The target is a VOC family protein from Actinomycetota, possibly a single domain of it: MAVRRIMPYHESLDFEATRTFYTRVLGLEEASFGGGYIGFGSGQAQVVFAPPGVEPVLPDMGVDVDSREAVDAAHSEAVRAGHEVIYGPVDEPWGVRRFFVRDPHGVVISVLAHD

The starting binder is a nanobody: QVQLAESGGGLVQPGGSLRLSCSASGGDEPIYANGWYRQAPGKQRELVASISEAGGGYTNYADSVKGRFTISRDNVEKRVYLEMNNLKPEDTAVYYCNAVTSYNEYWGQGTQVTVSS

Backbone model:
């Protein structure tokens, strides 16, 4: 399993205000992420925002891995080790496979792969 | 550009029902989520109900409307509905529909709902 990137996730109540801050103050480039998320990044450094109510639980961060098989392997290990799987694994209509898991510190992690 | 238009608002007595409709036109962008928000005079706009693509269709409701309101989506007709039952005076507000795409959040112009004797 290769991790492509790790992304903090946050909620946005105002996409334009978020866009203005992250592009003007931080100089990040806007990127599309599908699933109703808006992202800002520079190379592999990225942050991702979602509107309220679109996730059963909004993750604190995403871990983008290189294959659907890697998502399933991480899920199998999480179950074997007794970690709380909150959601999925599921193939989302926008072309990712993902599941959400809570780490030992209470952090909610989305483990995902793109097609 | 996605364009949204609400309809179905009006004046209704307490305990009554309304069905709001939101049509989407224009643009080729996939819509990943839709929501209904409301704003009463002097208050901040609040989420009332949402429906998203997560898991093939996830719905969420504000606590104040659970059991009384139902959001639904017709992907063929490109419409989003809010069925509002057992309406109360505190439901009085301008209701806005919303659509979330890959880059943008789009809003309708709003439709007034007034619950009064």
């Amino acid at each position: 399993m290769a991790v492509r990137r790790i992304m903090p996730y946050h909620e946005s109540l105002d996409f334009e205000a978020t866009r203005t801050f992250y592009t003007r103050v931080l100089g990040l480039e806007e990127a599309s992420f599908g699933g109703g998320y808006i992202g800002f990044g520079s190379g592999q450094a990225q942050v991702v925002f979602a509107p309220p109510g679109v996730e059963p639980v909004l993750p604190d961060m995403g871990v983008d891995v290189d294959s659907r098989e890697a998502v399933d392997a991480a899920h199998s290990e999480a179950v074997r080790a007794g970690h709380e799987v909150i959601y999925g694994p599921v193939d989302e209509p926008w072309g990712v496979r993902r599941f959400f898991v809570r780490d030992p510190h209470g952090v909610v992690i989305s483990v995902l792969a793109h097609d | 550009q996605v364009q949204l238009a609400e309809s179905g608002g009006g004046l209704v007595q307490p305990g009554g029902s309304l069905r709001l409709s939101c049509s989407a036109s224009g643009g080729d962008e996939p819509i990943y989520a839709n929501g209904w928000y409301r704003q009463a005079p002097g208050k901040q706009r609040e989420l009332v109900a949402s429906i998203s693509e997560a898991g093939g269709g996830y719905t969420n409701y504000a606590d104040s409307v659970k059991g009384r309101f139902t959001i639904s989506r017709d992907n063929v007709e490109k419409r989003v509905y809010l069925e509002m039952n057992n309406l109360k005076p505190e439901d009085t507000a301008v209701y806005y529909c919303n659509a979330v795409t890959s880059y943008n959040e789009y809003w309708g112009q709003g439709t007034q709902v007034t619950v009064s004797s």

The site includes the target's loop from P51 to P56, nearby Y87, E92 and W94, the stretch from E30 to G36, and L13, F15 and R19. Numbering runs sequentially along each chain, without an antibody scheme. All structures and binding outcomes here are computed, and none comes from an experiment. Each step makes one or two swaps in the binder and is compared with the running best.

## Step 1

In CDR2, A54 grazes the target around V54, Y87 and W94, while Y58 lies against target V54, E55 and P56. What does A54->I/Y58->G do?

Prediction: Binding is far weaker, with no reliable pose, so the starting design stays. Crowding at 54 or losing the ring at 58 could be responsible.

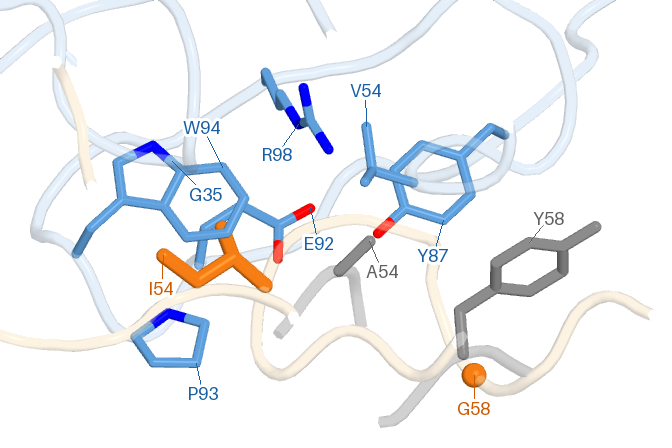
A54->I/Y58->G overlaid on the earlier pose near target V54, Y87 and W94, with old side chains gray, new ones orange and target residues blue. Each close-up shows one of several predicted models, with close polar atoms joined by dashes; a bond that most other predictions lack is treated as absent in the text.

## Step 2

What about A54->T alone, at that lightly touching alanine?

Prediction: The model finds binding more likely, and this becomes the running best. Threonine hydrogen-bonds to target E55 and the V54 backbone and rests against Y87, probably filling space that alanine leaves open.

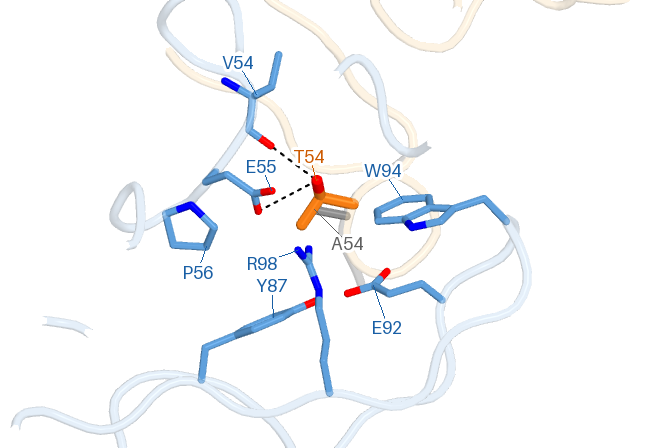
A54->T beside target V54, E55 and Y87.

## Step 3

Binder T54 now bonds to target V54 and E55. How does T54->D fare?

Prediction: Binding is much less likely, and the model settles on no pose. Aspartate's negative charge may be repelled by target E55 and E92. Threonine stays.

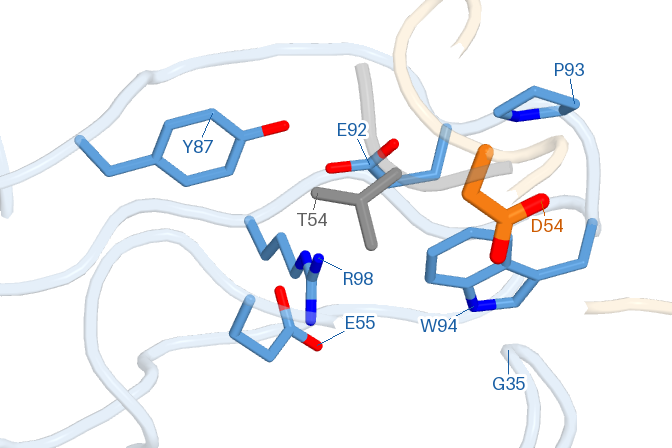
T54->D overlaid on the earlier pose near target E55, E92 and R98.

## Step 4

The backbone of G55, in CDR2, hydrogen-bonds to target Y87 and E92. What follows from G55->E?

Prediction: No dependable pose emerges, and predicted binding is far weaker. Glutamate may strain a turn that needs glycine, or repel target E92. Glycine stays.

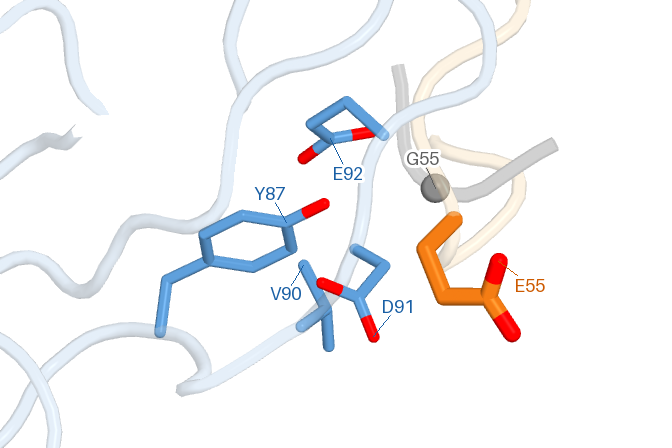
G55->E near target Y87, D91 and E92.

## Step 5

In CDR3, E105 sits against target F15. What does E105->M change?

Prediction: Binding is stronger, giving a new running best. Methionine touches target L13, F15 and P51, and the binder's framework Y37 also reaches L13. This greasy patch likely prefers a nonpolar chain to a charge.

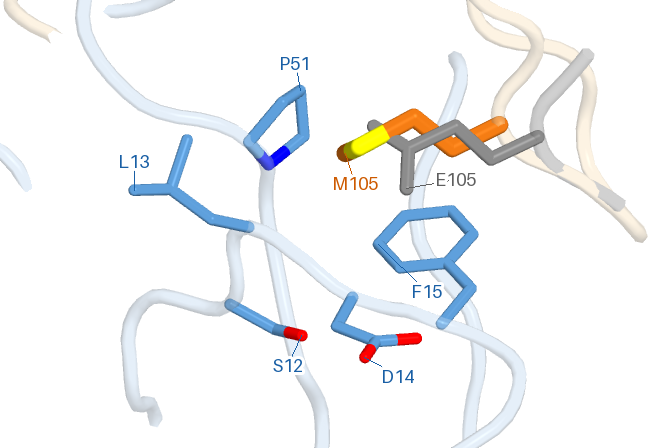
E105->M beside target L13, F15 and P51.

## Step 6

Binder T54 makes hydrogen bonds to target V54 and E55 and touches Y87. What happens with T54->V?

Prediction: Binding is about unchanged, and threonine is kept. Valine gives up the bonds but nestles against target E55, Y87 and W94, suggesting that a small branched shape can serve without the hydroxyl.

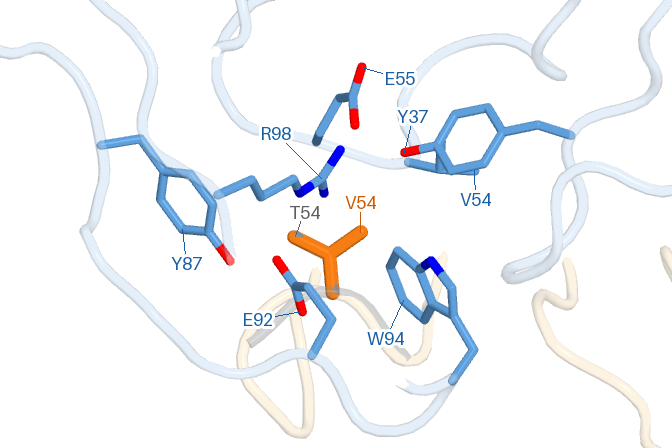
T54->V among target E55, Y87 and W94.

## Step 7

Binder Y58 covers target V54, E55 and P56. How does Y58->I compare?

Prediction: The variant is less likely to bind, so tyrosine stays. Isoleucine keeps target E55 and P56 but misses V54, and binder T54 loses its bond to E55. A flat ring may cover this loop better.

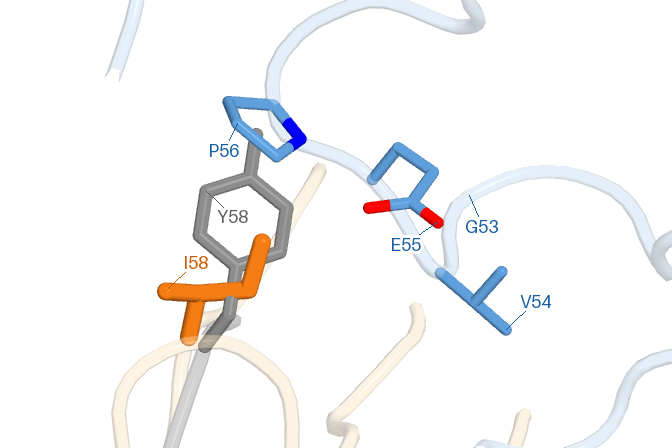
Y58->I beside target V54, E55 and P56.

## Step 8

S52, in CDR2, touches target V54 and hydrogen-bonds to its backbone. What comes of S52->D?

Prediction: Binding weakens sharply, with no trustworthy pose, and the swap is dropped. Aspartate's side chain cannot normally donate a hydrogen bond, and it would probably bury a charge near target E55.

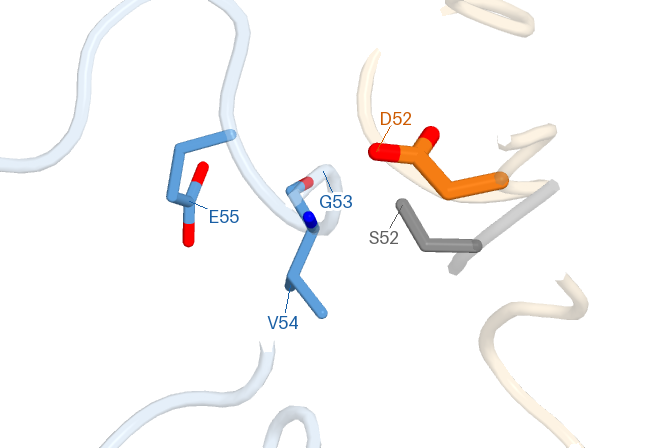
S52->D near target G53, V54 and E55.

## Step 9

A33, in CDR1, only brushes target V54, and Y103, in CDR3, bonds through its backbone to target R19. What does A33->Y/Y103->G do?

Prediction: Binding becomes more likely, and both swaps are carried forward. Y33 lies on target P51 and V54 and hydrogen-bonds to the P52 backbone, while G103 keeps the R19 bond. The added contacts may explain the gain, but this step cannot separate the swaps.

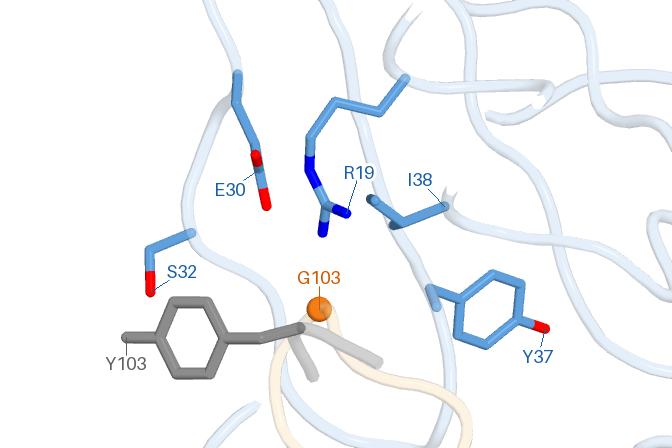
Y103->G near target R19, E30 and S32.

## Step 10

Binder M105 meets target L13, F15 and P51. What is the effect of M105->F?

Prediction: Binding is weaker, so methionine stays. Phenylalanine touches the same residues, but the binder's framework W107 loses contact with target L13. A rigid ring may fit less well than a flexible chain.

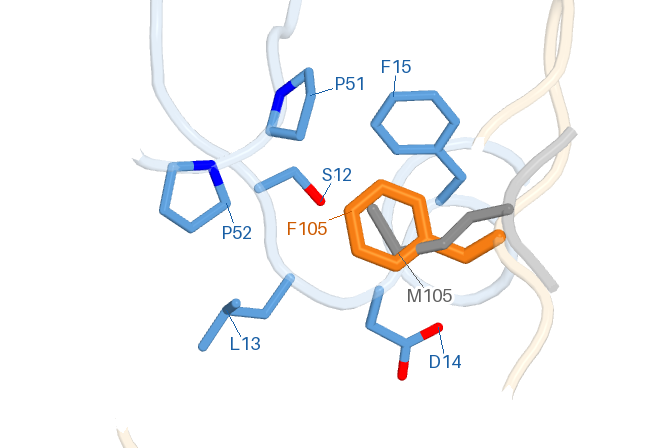
M105->F beside target L13, F15 and P51.

## Step 11

Binder T54 engages target V54, E55 and Y87, and Y58 rests on E55 and P56. How does T54->M/Y58->W fare?

Prediction: The pair is less likely to bind and is set aside. W58 adds a bond to the target's G53 backbone, but M54 only touches E55, without threonine's hydrogen bonds. Binder E53 also leaves target W94, and binder W107 leaves L13. Either larger side chain could be the cause.

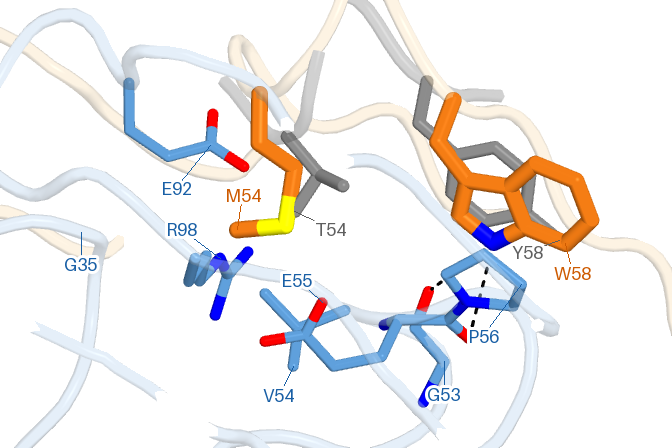
T54->M/Y58->W near target G53, V54, E55 and P56.

## Step 12

Binder S52 still bonds to the backbone of target V54. What about S52->G?

Prediction: Binding weakens, and serine is retained. Glycine makes no lasting contact, and binder Y33 shifts from target P51 and P52 toward G35 and G36. Serine probably helps hold this region in register.

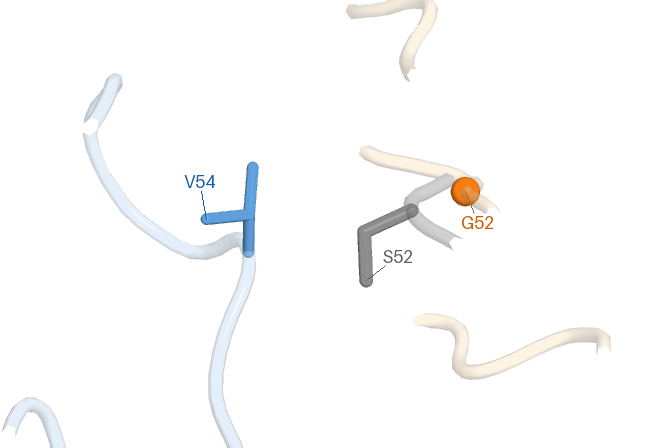
S52->G beside target V54.

## Step 13

The backbone of binder G103 bonds to target R19. What does G103->R do?

Prediction: Binding is about as likely as before, so glycine stays. Arginine keeps that bond and adds a salt bridge with target E30, whose benefit may be offset by the cost of shedding water.

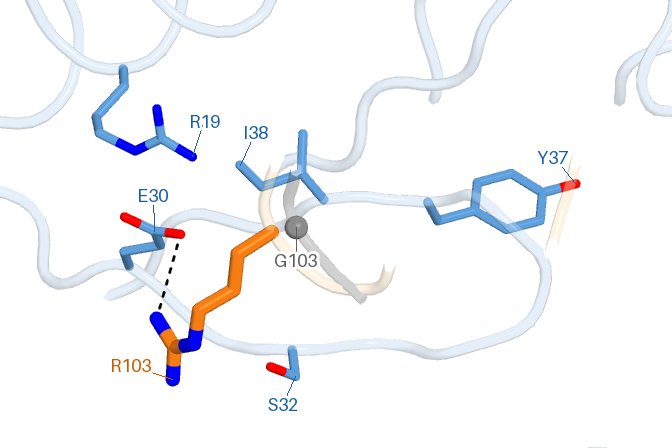
G103->R near target R19 and E30.

## Step 14

Binder Y33 contacts target P51, P52 and V54. What follows from Y33->G?

Prediction: Binding is weaker, and the swap is dropped. Glycine has no steady hold on the target, which suggests that the tyrosine side chain contributes in its own right.

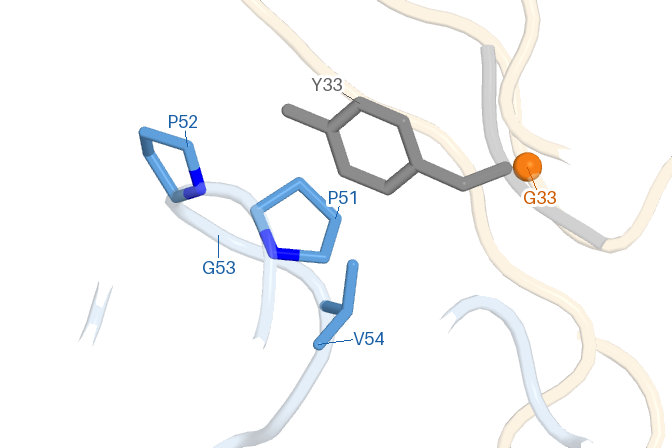
Y33->G beside target P51, P52 and V54.

## Step 15

S50, in CDR2, hydrogen-bonds to the backbone of target G53. How does S50->N compare?

Prediction: The model sees little difference, and serine remains. Asparagine keeps the bond and presses against target G53, while the binder's framework N60 loses that contact, perhaps an even trade.

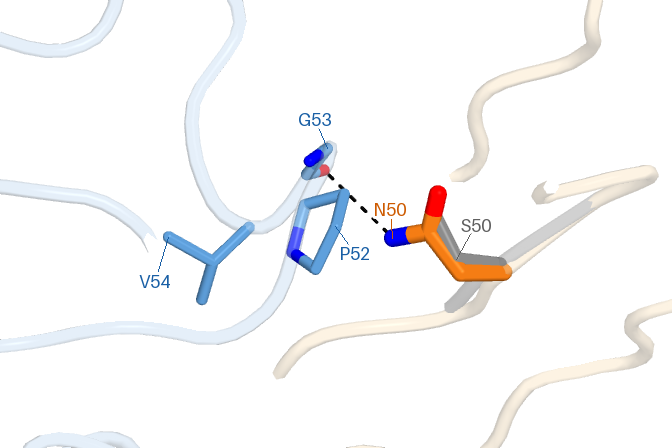
S50->N near target P52, G53 and V54.

## Step 16

Binder Y33 lies on target P51 and V54 and bonds to the P52 backbone. What happens with Y33->R?

Prediction: Binding is far less likely, so tyrosine stays. Arginine keeps those contacts, but binder Y37 and W107 lose target L13, and T54 loses its bond to E55. A charge may suit this nonpolar spot poorly, though the local contacts do not explain so large a drop.

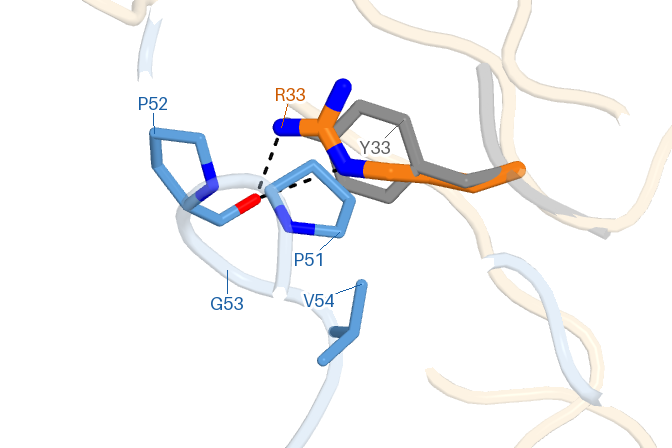
Y33->R beside target P51, P52 and V54.

## Step 17

With binder Y33 still against target P51, P52 and V54, what does Y33->K do?

Prediction: Binding is weaker, and tyrosine is kept. Lysine reaches target P51 and bonds to the P52 backbone but misses V54. A charged chain seems a poor substitute for the ring.

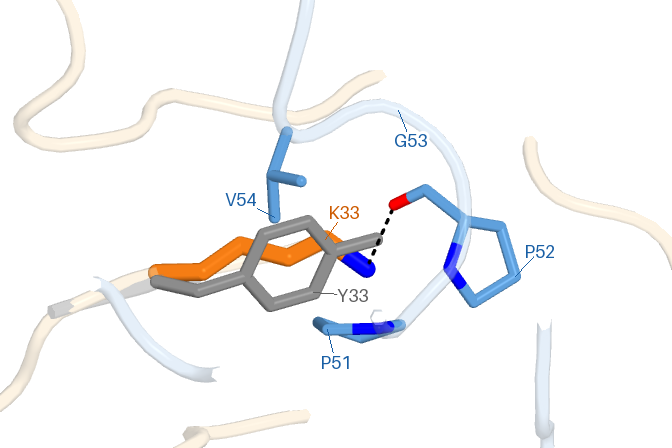
Y33->K beside target P51, P52 and V54.

## The resulting design

The overall best comes from step 9 and carries A33->Y/A54->T/Y103->G/E105->M. Its predicted binding is far stronger than the starting design's, and its interface is modelled with confidence.

Its sequence is: QVQLAESGGGLVQPGGSLRLSCSASGGDEPIYYNGWYRQAPGKQRELVASISETGGGYTNYADSVKGRFTISRDNVEKRVYLEMNNLKPEDTAVYYCNAVTSGNMYWGQGTQVTVSS

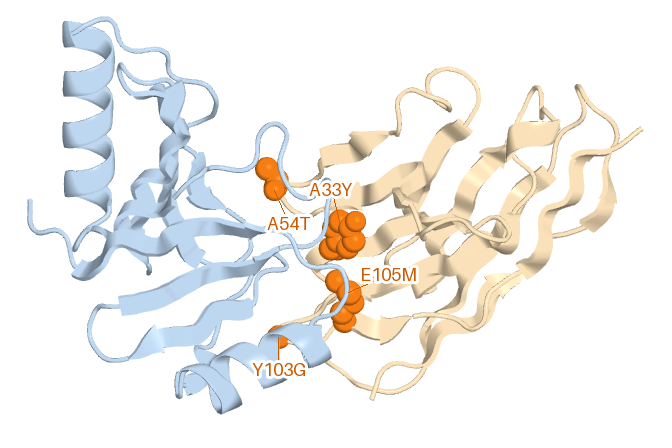
The final complex, with the target pale blue, the binder pale orange and the side chains that differ from the start as orange spheres.

## What this target wants

The predictions favor a binder that grips the target's P51 to P56 loop through both packing and bonds to its backbone. That means tyrosine at binder positions 33 and 58, serine at 52, and serine or asparagine at 50. Position 54 does best with a small branched residue, threonine or valine, followed by glycine at 55 beside target Y87 and E92.

On the target's L13, F15 and P51 patch, the model prefers flexible, nonpolar methionine at binder 105 to glutamate or phenylalanine. Position 103 bonds to target R19 through its backbone and accepts glycine or arginine about equally.

The predictions argue against acidic residues at binder 52, 54 and 55, positive charges at 33, isoleucine at 58, and cutting 33 or 52 down to glycine.